# Fitting a nanobody to a phage replisome organizer

This site on the phage replisome organizer protein from Lactococcus lactis posed a mixed chemical problem. Aromatic rings lay among charged side chains, spread over helices and loops, so a binder had to cover greasy surface without stranding the polar groups beside it. All structures and binding outcomes here came from computational prediction, and none was measured.

Target sequence: MRGDKRREEERREDKKREEETENLFDNYFQIFSEFTKGIKPQPRIDAMHEFAELSPEQRSEAITGAKNYILWYQNSGNDIKFSKNAAVFLKDMIFIDYQEIPEEQSGYDPELGF

Starting nanobody: QVQLQESGGGLVQAGGSLRLSCKASGITSSILVATWYRQAPGKERELVALIYRSGSIDTVDSVKGRFTISRDNVQNTVYLEMNNLKPEDTAVYYCNARRPGTLVGYWGQGTQVTVSS

Backbone model:
Amino acid sequence: MRGDKRREEERREDKKREEETENLFDNYFQIFSEFTKGIKPQPRIDAMHEFAELSPEQRSEAITGAKNYILWYQNSGNDIKFSKNAAVFLKDMIFIDYQEIPEEQSGYDPELGF
Amino acid sequence: QVQLQESGGGLVQAGGSLRLSCKASGITSSILVATWYRQAPGKERELVALIYRSGSIDTVDSVKGRFTISRDNVQNTVYLEMNNLKPEDTAVYYCNARRPGTLVGYWGQGTQVTVSS
């Protein structure tokens, strides 16, 4: 009897976490699909699989990193088709290096400290 | 100030191999992304390969399977190992490095690769 309430509450929490992950993934994936729209498709299933393997903190970092990566990539002058796709971006943990908003010209270099 | 020095170019027969090096100086941390470009006479500069700090790699189709980019973060050096070279690989090869918080990239002077048939 008491075990049934605990199992139902655990099932409800699992479904809520799954829905939150799916919502975050949709936001993440849209960033990439808009970036390459009309140029190359994004591998949604593979990207969702990689996103689900991330910790909750890493999922937030992936969204931030995706936005900053795309800004950085667009300013590189390289063809958009050679950008990382949404699945490889996660699998290779590239987002870790893109937590800061890139600046077009800066006299300040955080690695040099001035 | 970051400075890049390419080396390892030269004259080689078709089918041969070369290893290009790009040594970075003036860096206090790892290069975020390193890229090799090439420019053949009368042509625009083109992307060859790039390597991210994570170790993730992209290589253009024309050299895929023949060229390998790698990096040594201890020596701050990026390599391009070129195998099965063809006359169409003849070009000046340039190294470029970029940092995560800025769009400013650093270029080397280039190294000539000439592949004879």

Residues are numbered sequentially along each chain, without an antibody numbering scheme. Of the nanobody's binding loops, CDR1 began against target Trp72, Asp97 and Tyr98, CDR2 around target Lys84 and Asp92, and CDR3 between target Trp72 and an acidic loop. A script chose the substitutions, and each trial was built on and compared with the incumbent, the best design so far.

## CDR3 and the Lys84 patch

The first trial changed Pro100 to Val in CDR3 and was predicted to improve binding. The proline had only grazed target Glu100, and valine found no lasting partner, although binder Tyr52 gained packing against target Trp72. Removing proline's backbone constraint may have let the loop settle, but the contacts gave no clear explanation. Val100 was carried forward.

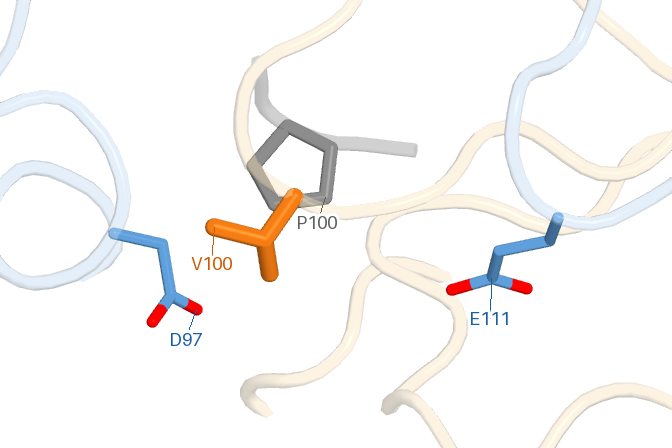
Pro100 to Val near target Asp97 and Glu111, with the old side chain gray, the new one orange and target residues blue. The close-ups each come from a single predicted structure, whose polar contacts are dashed; only those that persist from model to model count as bonds in the text.

With Asp58 to Tyr in CDR2, predicted binding was far weaker. Aspartate had packed against target Lys84 and formed a salt bridge with it, whereas the variant could not be placed reliably. Trading a compact negative group for a bulky neutral ring probably left the lysine without a suitable partner.

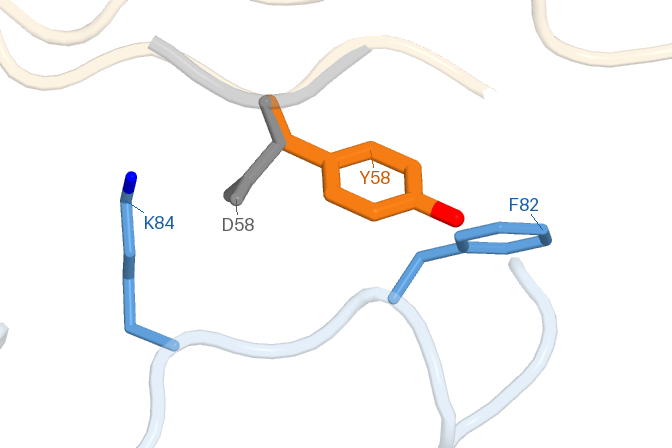
Asp58 to Tyr, laid onto the earlier design's pose, beside target Phe82 and Lys84.

Next door, Ile57 to Asp left predicted binding about the same and was not kept. Either residue made a backbone hydrogen bond to target Lys84, which may explain why such different side chains served equally. Binder Tyr52 lost its packing with target Trp72, as did binder Asp58 with the lysine, at no evident cost.

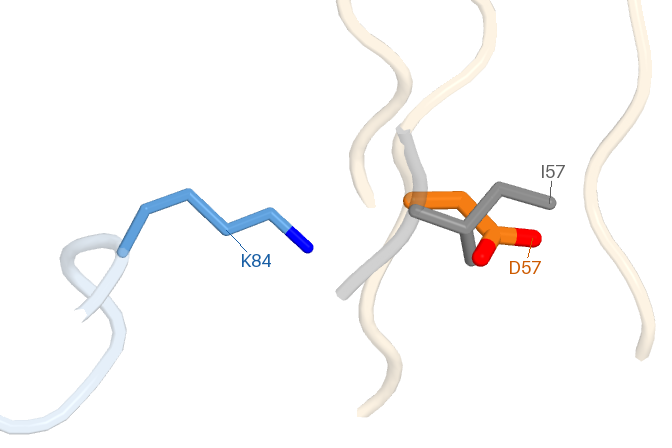
Ile57 to Asp beside target Lys84.

## Around Trp72 and the acidic loop

A trial combining Leu32 to Arg and Val33 to Tyr in CDR1 with Gly101 to Arg and Val104 to Arg in CDR3 badly underperformed in silico. Leu32 had rested on target Asp97 and Tyr98, Val33 on target Trp72 and Val104 on target Gln105, while Gly101 skimmed the acidic loop. No dependable pose emerged. Arginines might seem suited to an acidic surface, but every replacement added bulk, and crowding may have outweighed any attraction.

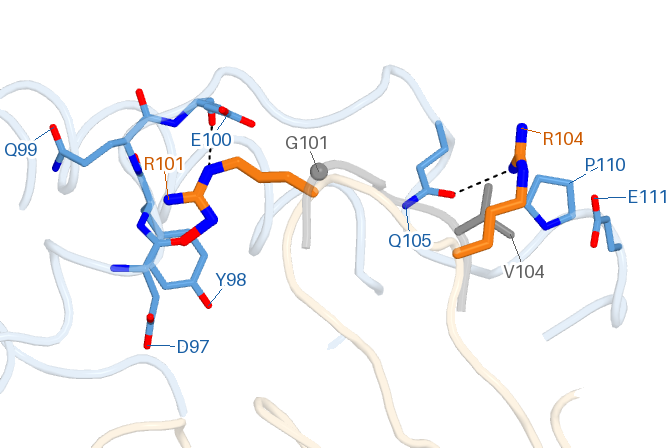
Gly101 to Arg and Val104 to Arg, with target residues including Asp97, Glu100, Gln105 and Glu111.

Ser56 to His and Ile57 to Ser in CDR2, together with Arg98 to His and Leu103 to Ile in CDR3, were predicted to impair binding. His56 touched target Asp92 but lacked serine's hydrogen bonds to it and to target Lys84, and Ser57 lost hold of that lysine too. Ile103 reached target Leu71 but gave up target Trp72 and the backbone bond to target Glu103. His98 gained a hydrogen bond to the tryptophan. The net loss of polar contacts was a plausible cause, though no single substitution could be blamed.

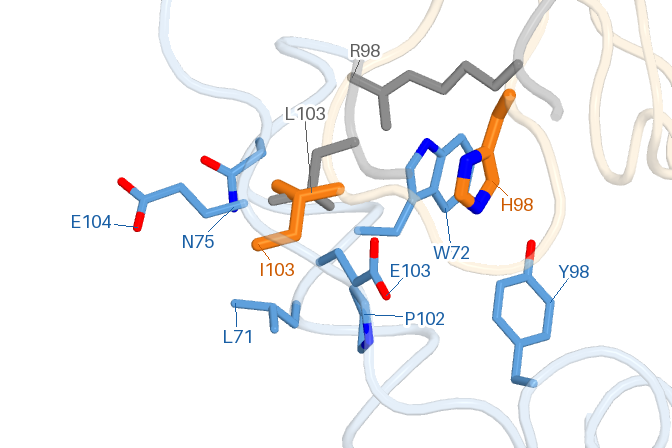
Leu103 to Ile and Arg98 to His, with target residues including Leu71, Trp72, Tyr98 and Glu103.

Predicted binding was weaker when Val33 to Asp, Ile57 to Thr, Arg99 to Ile and Thr102 to Arg were made together. Asp33 no longer packed against target Trp72, and Ile99 forfeited a salt bridge to target Glu111. Thr57 kept its backbone bond, while Arg102 made only glancing contacts. The whole nanobody shifted, losing packing that included framework Tyr37 against target Asn78. A carboxylate is a poor match for an aromatic face, which may have contributed.

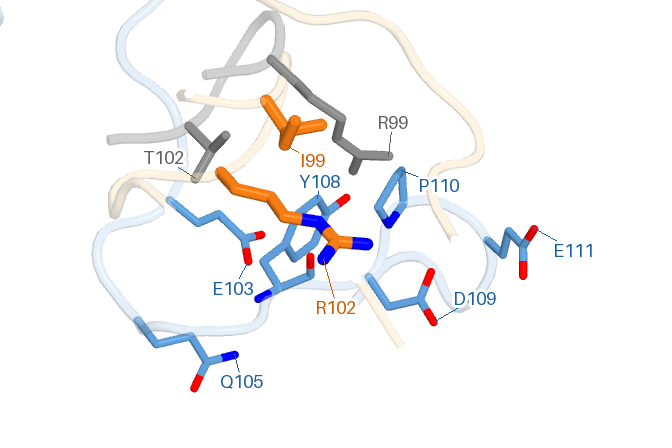
Thr102 to Arg and Arg99 to Ile, with target residues including Glu103, Gln105, Asp109 and Glu111.

The combination of Ser29 to Tyr, Val33 to Ser, Arg53 to Gly and Leu103 to Ala was predicted to impair binding severely, and its placement was uncertain. Ser29 in CDR1 had hardly reached the target. The other substitutions cut back side chains that had covered target Trp72 (Val33 and Leu103) or paired with target Asp97 (Arg53), so the design probably shed hydrophobic burial and charge pairing at once.

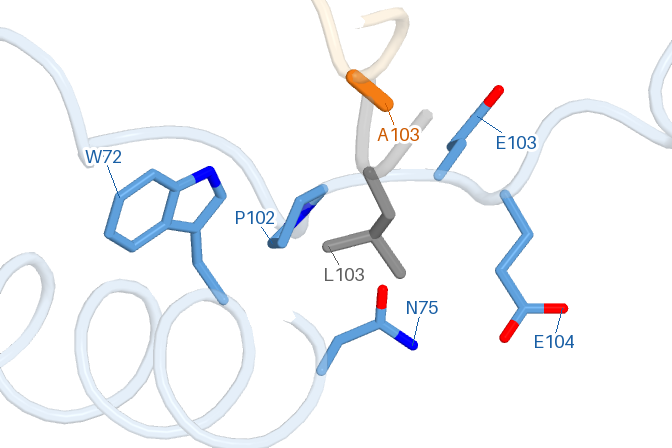
Leu103 to Ala, laid onto the earlier design's pose, with target Trp72, Asn75, Pro102, Glu103 and Glu104.

On its own, Leu103 to Ile underperformed the incumbent in silico. Isoleucine preserved the backbone bond to target Glu103 and the packing along target Asn75 and the acidic loop, but no longer met target Trp72. It branches closer to the backbone than leucine does, and that shape apparently fitted less well despite being equally greasy.

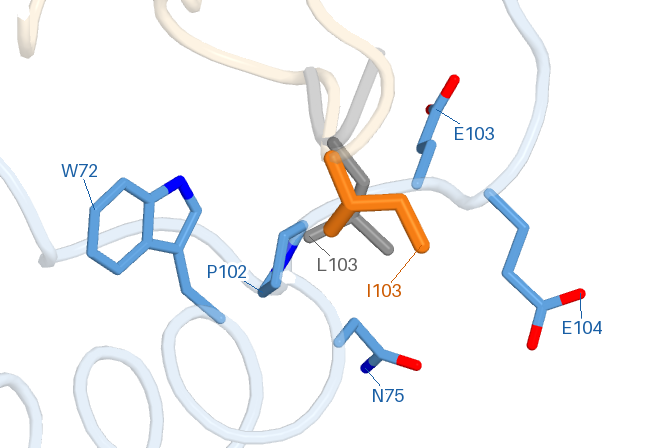
Leu103 to Ile among target Trp72, Asn75, Pro102, Glu103 and Glu104.

## The polar contacts of CDR2

Changing Ser56 to Tyr made predicted binding much weaker. The small serine had tucked against target Asp92 and Ile94 while hydrogen bonding to target Lys84 and Asp92. Tyrosine gave no trustworthy pose. It also carries a hydroxyl, but at the far end of a ring, probably too distant to make the same bonds.

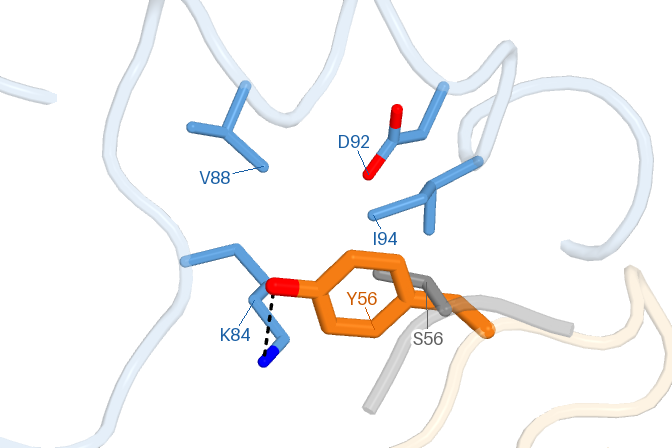
Ser56 to Tyr with target Lys84, Val88, Asp92 and Ile94.

Ser29 to Leu, Tyr52 to Phe, Ser56 to Thr and Arg98 to Val jointly underperformed by a wide margin in silico. Phenylalanine lacked the hydroxyl with which Tyr52 could bond to target Tyr69, threonine added a methyl group near target Asp92, and valine was much shorter than the arginine that had lain on target Trp72 and Ser76. Any of these could have mattered, and there was no reliable pose to inspect.

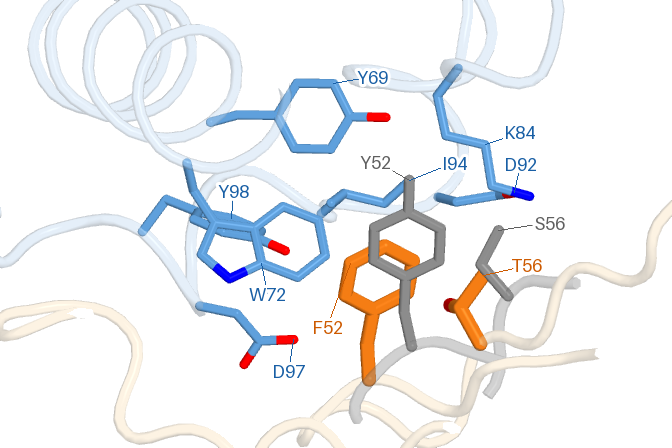
Tyr52 to Phe and Ser56 to Thr, with target residues including Tyr69, Lys84, Asp92 and Ile94.

Asp58 to Asn was predicted to impair binding greatly. Asparagine still packed against target Lys84 and hydrogen bonded both to it and to the backbone of target Phe82, but the salt bridge was gone. Binder Tyr52 also slipped off target Trp72. Because aspartate and asparagine are nearly the same size, the result pointed to negative charge as the important property here.

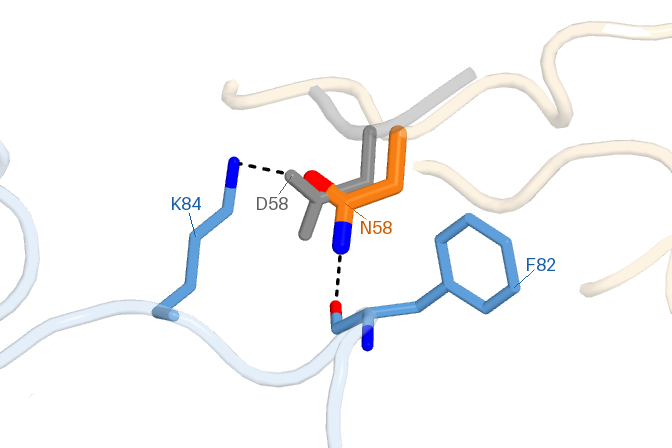
Asp58 to Asn beside target Phe82 and Lys84.

## The aromatic surface and neighboring charges

Arg98 to His, alone this time, far outperformed the incumbent in silico and was carried forward. Arginine had packed against target Trp72 and Ser76. Histidine kept only the tryptophan, and binder Tyr52 lost its own contact with that ring. A compact, mostly neutral aromatic side chain may have suited the spot better than a long cation, although the contacts alone did not explain so large a gain. The same substitution had appeared in an unsuccessful combination, showing how a group can hide a useful member.

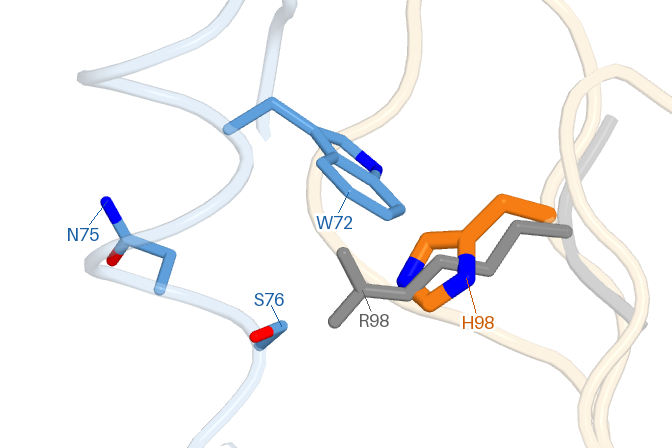
Arg98 to His with target Trp72, Asn75 and Ser76.

Predicted binding became far weaker with Tyr52 to Leu in CDR2. Tyrosine had hydrogen bonded to target Tyr69 and lain against target Tyr69, Lys84 and Ile94, whereas the variant found no convincing position. Leucine offered neither a flat ring nor a hydroxyl, suggesting that hydrophobicity alone was insufficient.

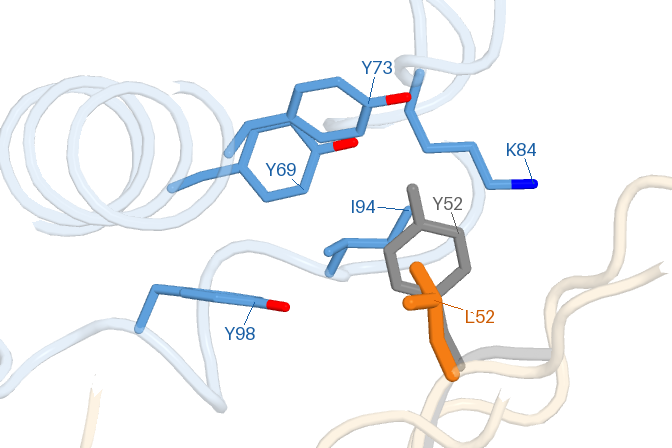
Tyr52 to Leu among target Tyr69, Tyr73, Lys84, Ile94 and Tyr98.

Asp58 to Trp heavily underperformed in silico. The substitution removed the carboxylate paired with target Lys84, and the complex could not be modelled with confidence. Tryptophan's bulk may have hurt, but what it shared with both tyrosine and asparagine was the missing charge.

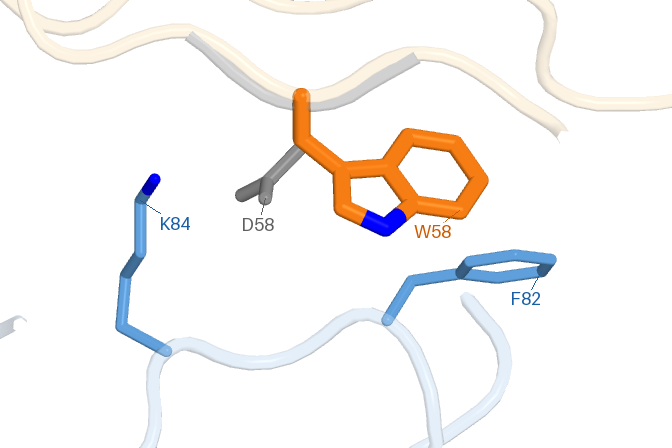
Asp58 to Trp, laid onto the earlier design's pose, beside target Phe82 and Lys84.

Arg53 to Lys in CDR2 performed on a par with the incumbent in silico. Lysine reproduced the packing and salt bridge with target Asp97, and binder His98 gained a hydrogen bond to target Trp72. Either long, positive side chain seemed adequate, and Arg53 stayed.

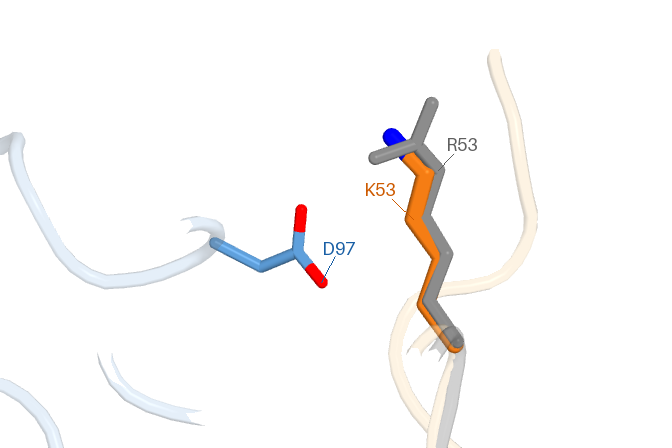
Arg53 to Lys beside target Asp97.

## From Asp97 to Gln105

Leu32 to Ile, Ser54 to Thr, Val100 to Arg and Val104 to Glu together made predicted binding stronger, and all were carried forward. Ile32 kept the packing on target Asp97 and Tyr98. Thr54 in CDR2 retained a hydrogen bond to the backbone of target Asp92 but lost touch with target Ile94. Arg100 formed a salt bridge with target Asp97, which valine had merely brushed, and binder Glu104 bonded to the backbone of target Gln105 despite lying against the like-charged target Glu104.

Elsewhere, framework Leu47 gained packing on target Phe82, while binder His98 and Leu103 gained hydrogen bonds to target Trp72 and Asn75, respectively. The added polar contacts may have outweighed the repulsion, but the credit belonged to the group.

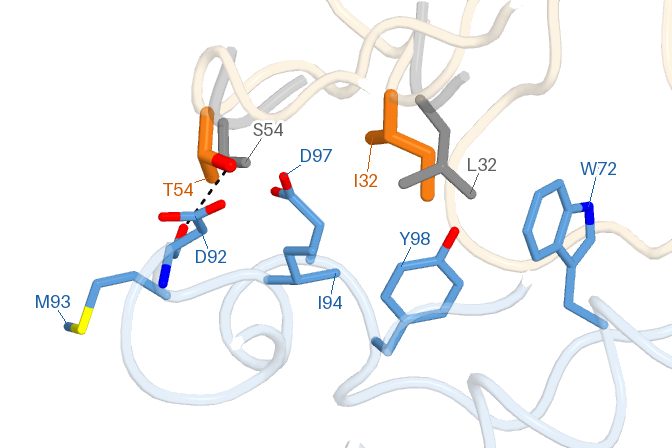
Ser54 to Thr and Leu32 to Ile, with target residues including Asp92, Ile94, Asp97 and Tyr98.

Ile57 to Asp, Gly101 to Asn, Thr102 to Asn and Leu103 to His were together predicted to impair binding. Asp57 held the backbone bond to target Lys84, but CDR3 contacts changed. Asn101 met target Glu100 in place of glycine's backbone bond to target Glu103, and Asn102 lost the packing on target Gln105. His103 still bonded to the backbone of target Glu103, though without the backbone-to-backbone pairing, and left target Asn75. Binder Arg100 also lost its salt bridge. The two loops probably no longer lay together as neatly.

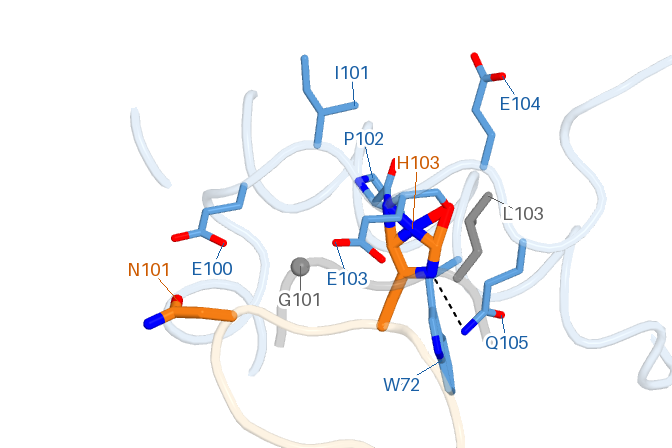
Leu103 to His and Gly101 to Asn, with target residues including Trp72, Glu100, Pro102 and Glu103.

## The whole interface

The best design carried Leu32 to Ile, Ser54 to Thr, Arg98 to His, Pro100 to Arg (by way of valine) and Val104 to Glu. Its interface was modelled with confidence, and its predicted binding was far stronger than the starting nanobody's.

Final nanobody: QVQLQESGGGLVQAGGSLRLSCKASGITSSIIVATWYRQAPGKERELVALIYRTGSIDTVDSVKGRFTISRDNVQNTVYLEMNNLKPEDTAVYYCNAHRRGTLEGYWGQGTQVTVSS

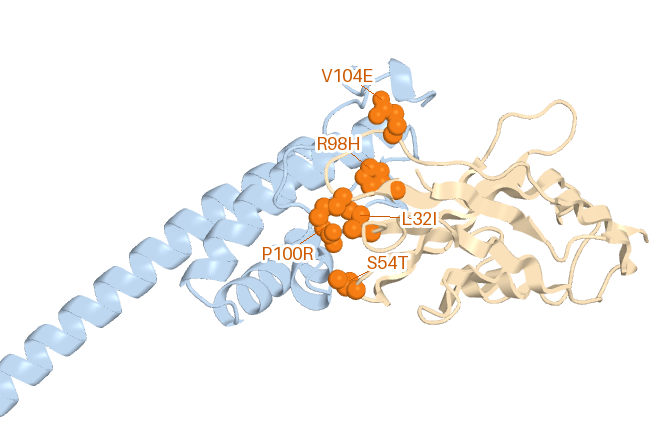
The final complex, with the target pale blue, the binder pale orange and side chains that differ from the start as orange spheres.

In CDR2, the predictions favored a negative Asp58 facing target Lys84, a small polar Ser56 beside target Asp92, Tyr52 against target Tyr69, and arginine or lysine at position 53 for target Asp97. Binder position 57 worked through its backbone and accepted aspartate. At target Trp72, the preferred partners were a small hydrophobic Val33 and a compact His98. Along the acidic loop, the best model paired the backbones of binder Gly101 and Leu103 with target Glu103, while binder Arg100 reached back to target Asp97.

The predictions argued against neutralizing binder position 58, putting a large ring at 56, or replacing Tyr52 with leucine or Leu103 with isoleucine. They favored keeping the CDR2 charge pairs and hydrogen bonds intact while refining the CDR3 contacts beside them.